Biochemist: What is the target, and where is the site?

Structural biologist: It is an ADP-ribosyl-(dinitrogen reductase) hydrolase from Betaproteobacteria, possibly just one domain. The site combines loops with a helical stretch. All structures and binding outcomes here come from computation, not measurement.

Biochemist: The target sequence is: MAGKTPPVTESEIVQYFANRTGKDLIDTRAQHLTNPLTRWFIAETDFGRNLKVAYMPTNSGIVIKSAYDPNATELRIYKKVGLP

The starting nanobody, numbered sequentially along its chain, is: DVQLVESGGGLVQPGGSLRLSCAASGRTYSLGSVGWFRQAPGKAREFVVAISWSGKTNDAVSLEGRFTISRDNAKNTVYLQINSLRPEDTAVYYCASNNFWVDEPLDEEEDYDYWGQGTLVTVSS

This is the structural model for those sequences.
Amino acid sequence: MAGKTPPVTESEIVQYFANRTGKDLIDTRAQHLTNPLTRWFIAETDFGRNLKVAYMPTNSGIVIKSAYDPNATELRIYKKVGLP
Amino acid sequence: DVQLVESGGGLVQPGGSLRLSCAASGRTYSLGSVGWFRQAPGKAREFVVAISWSGKTNDAVSLEGRFTISRDNAKNTVYLQINSLRPEDTAVYYCASNNFWVDEPLDEEEDYDYWGQGTLVTVSS
């Protein structure tokens, strides 16, 4: 594959949260230690696109920091530590 | 980029103990998983023990708790305490870290982005 993935849409982010099957994990990178802490999980859109979204779960709602297709390493790690 | 430097290797007698250190070189140390791996002569490198950002640990079952990992955030250093050393523990010991977005002690080589040069531990037979 020589191109880049399509941009993530707002509807895909909604599907991502609705389709969650595993736990959210804490982003431990020093430059991303936020208050509240940044969290992520991997979930599929309704059409099978895997997404990783970095978000902050605030009292007033969820702040989206980034959203993209996870790489193979992120998928493998999430299957190991994020799924029941 | 992060540079990891191991130290503390040497020659020891069976039943002895060693403490290995893994220090980040430069200004930045990964807050992700830090793991120790070892490679005996003629063998594949194998997982020993790891510690997560929050201090969760995971060790190889075959090592029967003889290997204890700890981290000192003030010194940006991770330590490996090896007790009850046996001749089969003879190996080059490597520390590794990642800059992953996960607070879990990871146990596979492909989980890690940065590797030290290794420190040799020799247990006399």

The first design swaps four CDR3 residues in a binder with no reliable pose. Is N99D/W101D/D103E/D113Y predicted to bind weaker or stronger?

Structural biologist: Much stronger, most likely, and it becomes the running best. Binder Asp99 and Asp101 hydrogen-bond backbone to backbone with target Thr28 and Ile26, respectively. Glu103 forms a salt bridge with target Arg39, and Tyr113 rests on the target's helical Thr73 and Ile77. No single swap can take the credit.

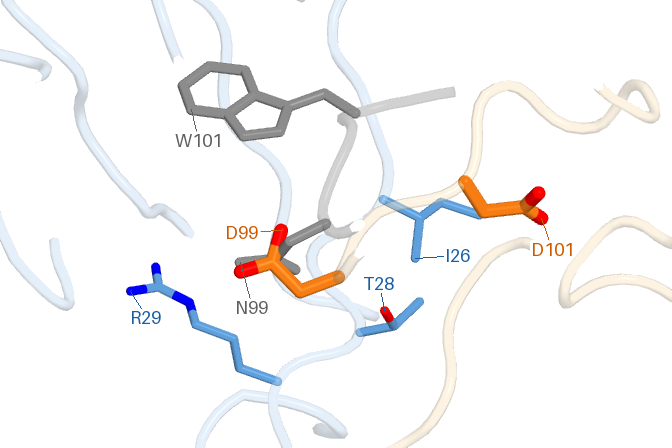
W101D and N99D near target Ile26, Thr28 and Arg29, with old side chains gray, new ones orange and target residues blue. Throughout, dashed lines are the polar contacts of just the one model drawn; the text follows the consensus of the predictions, so the two can differ.

Biochemist: Binder Phe100, in CDR3, nestles against target Leu25, Trp40, Ile77 and Val81, with a backbone hydrogen bond to Thr28. Does F100Q make the association less stable?

Structural biologist: Yes, far less stable in the prediction, with no dependable pose. Polar glutamine probably cannot replace a ring in that hydrophobic pocket.

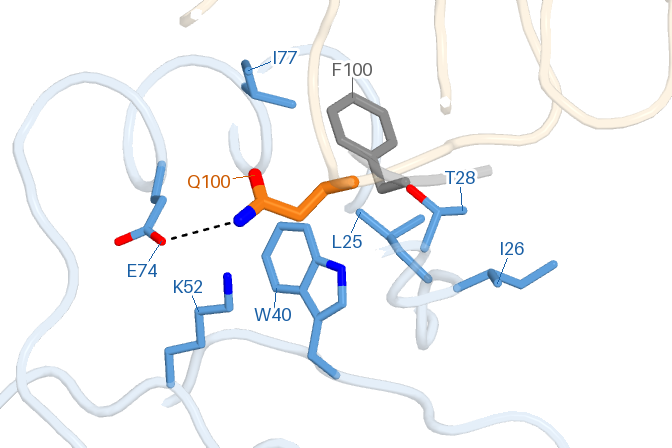
F100Q with target Leu25, Trp40 and Ile77.

Biochemist: Binder Ser30 (CDR1) contacts target Thr28 and Ala30; Trp53 (CDR2) covers Ile26, Thr28, Leu33 and Leu37; Val102 touches Leu25 and Val81; Glu103 pairs with Arg39. Does S30D/W53R/V102I/E103D compromise recognition?

Structural biologist: Yes, predicted recognition suffers. The pose shifts, the Arg39 salt bridge and binder Asp99's hydrogen bonds disappear, and binder Asp101 approaches the like-charged target Asp27. Any of these could contribute.

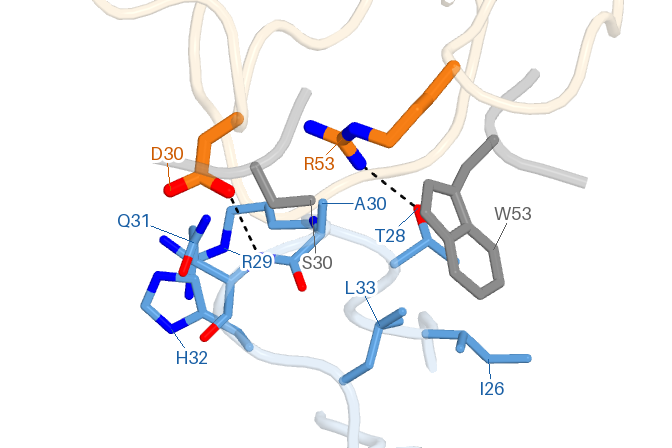
W53R and S30D near target Thr28, Arg29 and Gln31.

Biochemist: Binder Ser30, Asp99 and Asp101 hydrogen-bond to the target loop, while Tyr113 meets the helix. What happens to predicted binding in S30G/D99L/D101R/Y113M?

Structural biologist: It likely drops sharply, and no convincing pose remains. Replacing both aspartates may unsettle the backbone pairing, though four swaps obscure the cause.

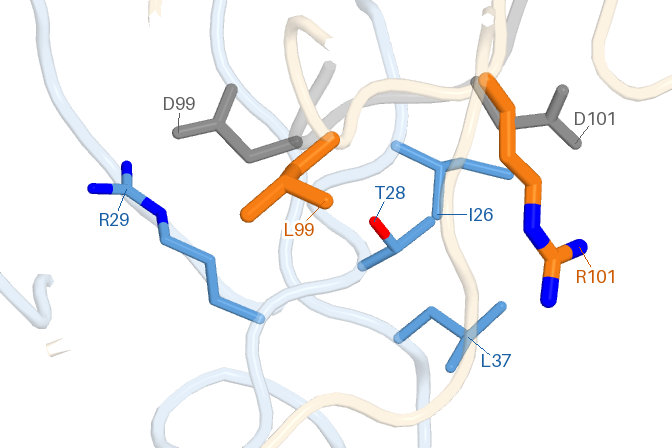
D99L and D101R near target Ile26, Thr28 and Arg29.

Biochemist: In CDR3, Leu106 grazes target Val81, and Tyr113 lies on target Thr73 and Ile77. Does L106I/Y113I make the binder stickier?

Structural biologist: Yes, it is predicted to be stickier and becomes the running best. Both isoleucines keep their predecessors' partners, and binder Asp111 gains contact with target Val81, although Glu108 loses its salt bridge to target Lys80. A compact branched side chain may sit better against the helix.

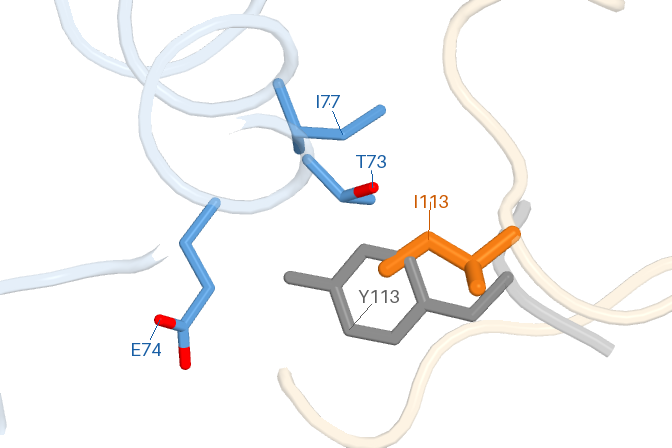
Y113I with target Thr73, Glu74 and Ile77.

Biochemist: Binder Ile106 only brushes target Val81. Is the reverted variant, I106L, expected to bind weaker or stronger?

Structural biologist: Probably neither; roughly equal, so Ile106 stays. Leucine brushes the same residue, while target Lys80 trades a salt bridge with binder Glu110 for one with Glu108. This suggests Y113I supplied the previous gain.

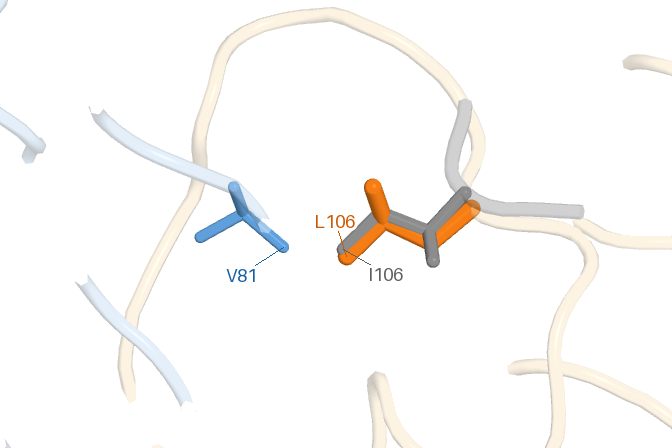
I106L beside target Val81.

Biochemist: Binder Asn98 and Tyr112 skim target Thr28 and Ile77, respectively; Phe100 fills the pocket, and Glu103 reaches target Arg39. Does N98E/F100Y/E103D/Y112A destabilize the association?

Structural biologist: Yes, the modelled association is much less stable and has no trustworthy pose. A hydroxyl in the pocket and a shorter acid are both suspects, neither isolated here.

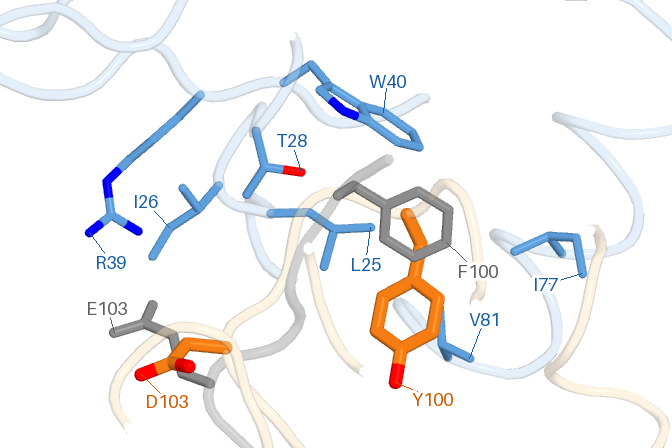
F100Y and E103D with target Leu25, Arg39 and Trp40.

Biochemist: Leu31, in CDR1, lightly touches target Thr28, and binder Glu103 contacts target Ile26 and Arg39. Does L31F/E103L compromise recognition?

Structural biologist: Yes, severely, by prediction. Phe31 adds no contact. Leu103 keeps target Ile26 but cannot form the salt bridge, and binder Trp53 loses Ile26. The missing charge plausibly explains part of the drop.

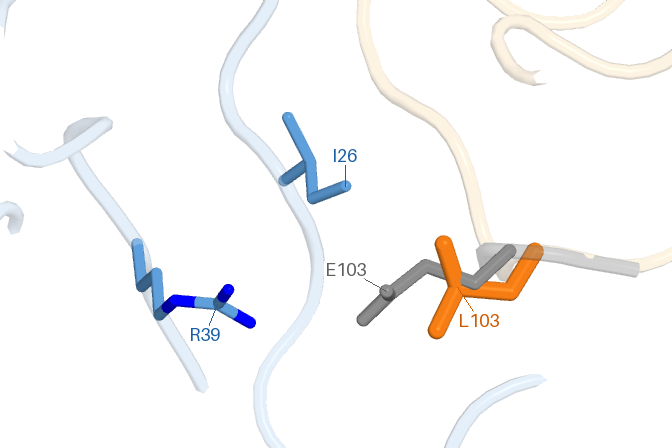
E103L near target Ile26 and Arg39.

Biochemist: What happens to computed binding with E103V alone, replacing that same partner of target Ile26 and Arg39?

Structural biologist: It likely goes down. Valine makes no lasting target contact, which suggests this position needs glutamate's reach, its charge or both.

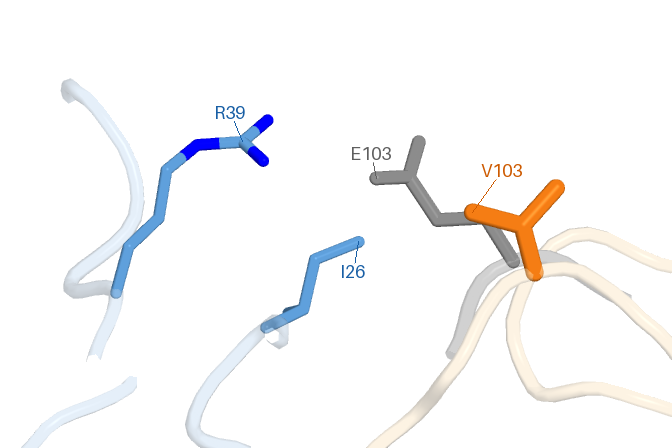
E103V near target Ile26 and Arg39.

Biochemist: Back at the binder residue that grazes target Val81, does I106N make it stickier?

Structural biologist: No, it is predicted to be far less sticky, without a reliable pose. So faint a contact cannot explain that. Since leucine and isoleucine both serve, a hydrophobic residue here may support CDR3's own shape.

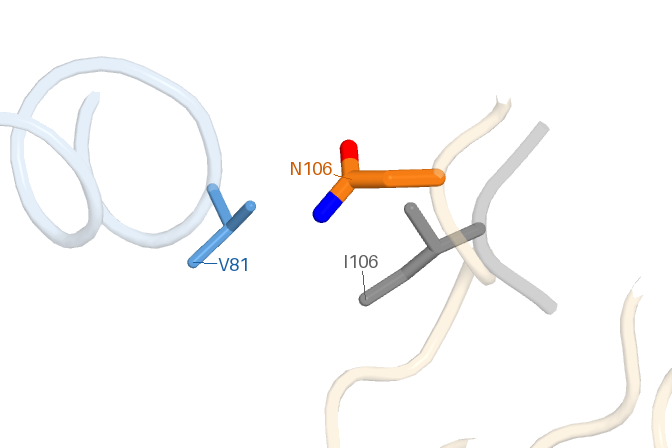
I106N beside target Val81.

Biochemist: Binder Trp53 spreads over target Ile26, Thr28, Leu33 and Leu37. Is W53K predicted to bind weaker or stronger?

Structural biologist: Much weaker, most likely, and no credible pose emerges. A slim, charged lysine is probably a poor cover for this broad, mostly nonpolar patch.

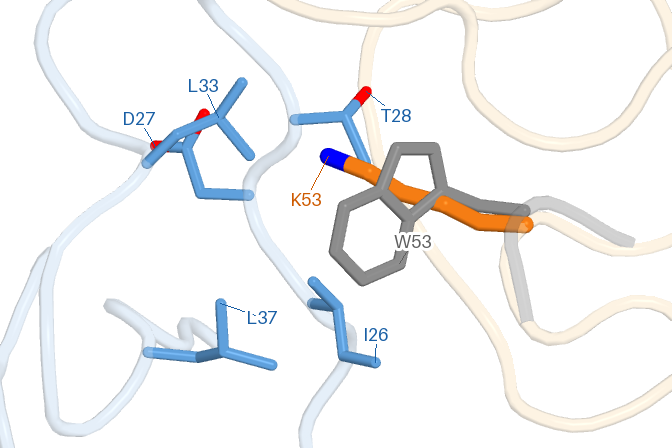
W53K with target Ile26, Leu33 and Leu37.

Biochemist: Gly32, in CDR1, just reaches target Thr28, and binder Phe100 occupies the pocket. Does G32W/F100Y make the association less stable?

Structural biologist: Yes, computed stability falls steeply, and the pose becomes uncertain. Tryptophan may crowd the target loop, but its effect cannot be separated from the tyrosine's.

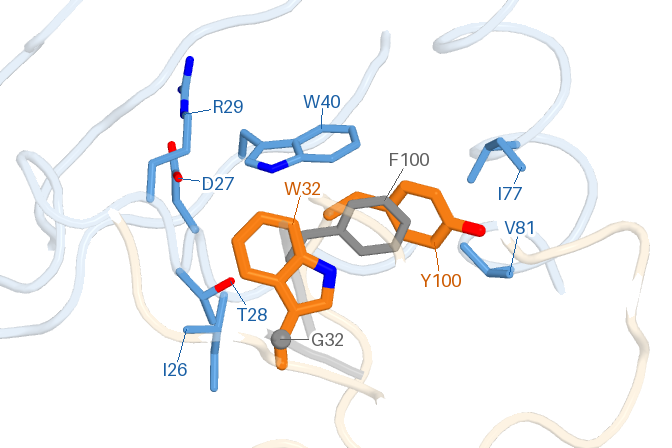
F100Y and G32W near target Thr28, Trp40 and Ile77.

Biochemist: Binder Phe100 offers the pocket a ring and target Thr28 a backbone hydrogen bond. Does F100P compromise recognition?

Structural biologist: Yes, predicted recognition collapses, leaving no firm pose. Proline lacks both the aromatic ring and a backbone NH, so it may spoil packing and hydrogen bonding together.

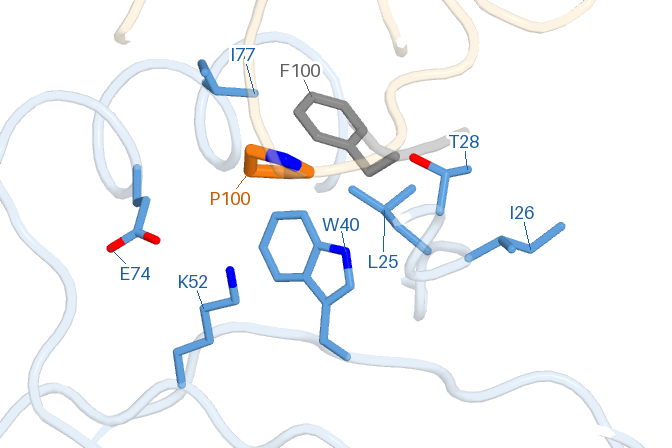
F100P with target Leu25, Thr28 and Trp40.

Biochemist: Binder Val102 touches target Leu25 and Val81, Ile106 and Tyr112 skim the helix, and Asp111 contacts target Val81 and forms a salt bridge with Lys80. What happens to modelled binding in V102W/I106Y/D111W/Y112M?

Structural biologist: It likely plunges, with no well-defined pose. Three new aromatic side chains may overcrowd this edge of the interface.

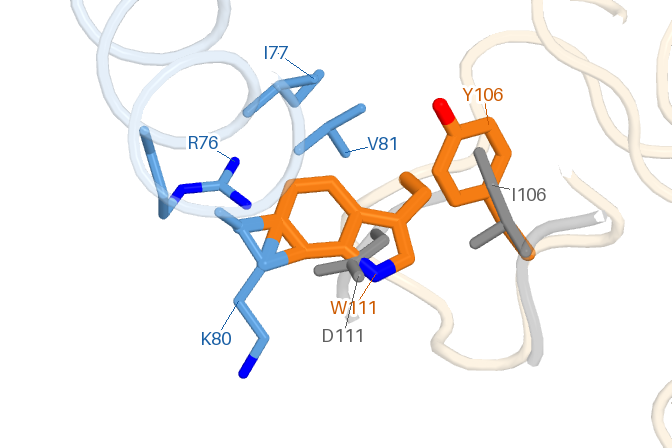
D111W and I106Y near target Arg76, Lys80 and Val81.

Biochemist: Binder Asp111 leans on target Lys80 and Val81 and pairs with the lysine's charge. Does D111G make the binder stickier?

Structural biologist: Yes, stickier in the prediction, and this is the new running best. Glycine merely skims target Ile77, Lys80 and Val81, and binder Glu110 also loses its Lys80 salt bridge. The contacts do not explain the gain; perhaps glycine relieves strain in CDR3.

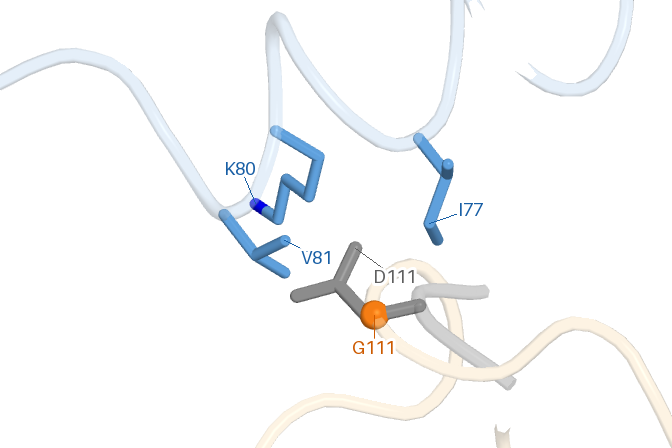
D111G with target Ile77, Lys80 and Val81.

Biochemist: Binder Phe100 still sits among target Leu25, Trp40, Ile77 and Val81. Is F100Y alone expected to bind weaker or stronger?

Structural biologist: Far weaker, most likely. Tyrosine keeps most of those contacts and the backbone hydrogen bond, but loses target Val81, while binder Ile113 loses target Thr73. The pocket seems to have little tolerance for an added hydroxyl.

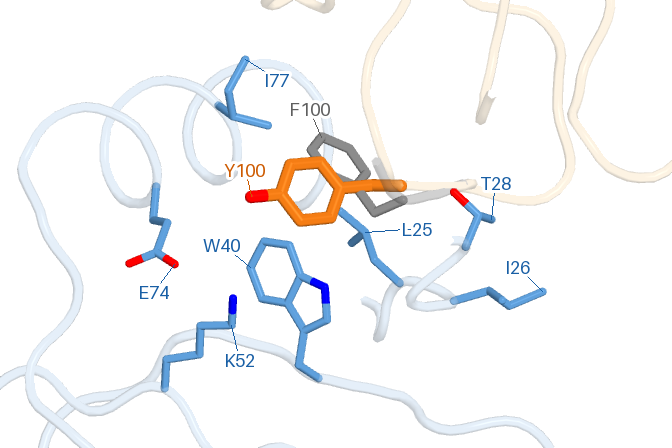
F100Y with target Leu25, Trp40 and Ile77.

Biochemist: Binder Glu103 contacts target Ile26 and Arg39, whereas Pro105 has no consistent partner. Does E103D/P105D destabilize the association?

Structural biologist: Yes, it is expected to be less stable. Neither aspartate holds a target contact, although binder Glu104 gains a salt bridge to target Lys23. Asp103 is probably too short for Arg39, and losing the proline could matter too.

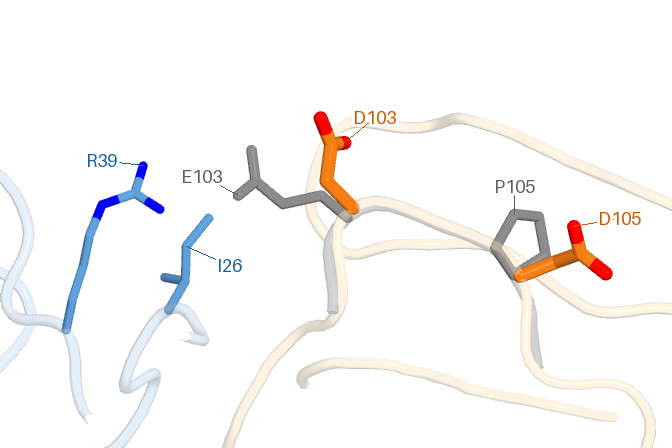
E103D and P105D near target Ile26 and Arg39.

Biochemist: Binder Trp53 covers its nonpolar patch, Val102 meets target Leu25 and Val81, Glu103 pairs with target Arg39, and Gly111 skims the helix. Does W53F/V102W/E103M/G111P compromise recognition?

Structural biologist: Yes, greatly, in the model, which finds no secure pose. A smaller ring, added bulk, a lost charge and a stiffer backbone could each contribute.

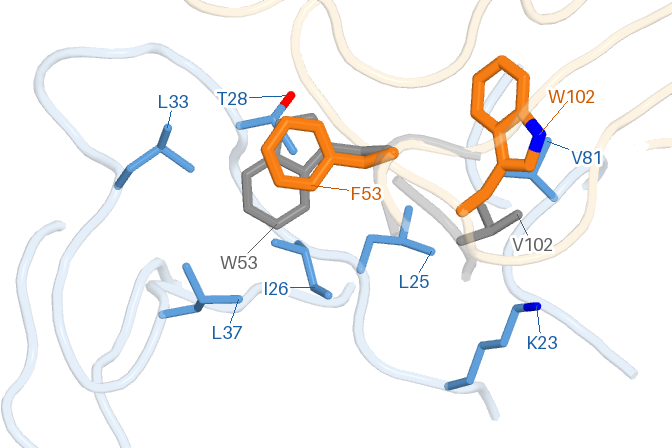
W53F and V102W with target Leu25, Ile26, Leu33 and Val81.

Biochemist: Which design is best overall?

Structural biologist: The one carrying N99D/W101D/D103E/L106I/D111G/D113I, predicted to bind far better than the start, with a confidently modelled interface.

Its sequence is: DVQLVESGGGLVQPGGSLRLSCAASGRTYSLGSVGWFRQAPGKAREFVVAISWSGKTNDAVSLEGRFTISRDNAKNTVYLQINSLRPEDTAVYYCASNDFDVEEPIDEEEGYIYWGQGTLVTVSS

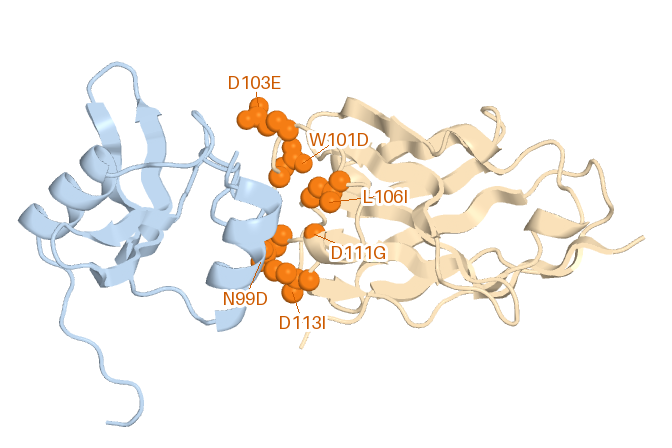
The final complex, with the target pale blue, the binder pale orange and side chains that differ from the start as orange spheres.

Biochemist: What does this target want from a binder?

Structural biologist: The predictions favor phenylalanine at binder position 100, in the pocket of target Leu25, Trp40, Ile77 and Val81, with Val102 alongside and Trp53 over the target's Ile26, Leu33 and Leu37. Binder Asp99 and Asp101 pair with the target loop's backbone, joined by a hydrogen bond from Ser30, and position 103 needs glutamate to reach target Arg39. Along the helix, they favor isoleucine at binder 113, glycine at 111 and leucine or isoleucine at 106, while Glu108 and Glu110 meet target Lys80.

They disfavor glutamine, proline or even tyrosine at binder 100, lysine at 53, asparagine at 106 and a shorter or uncharged residue at 103. Extra aromatic bulk near the helix also looks risky, though it appears only in combined swaps.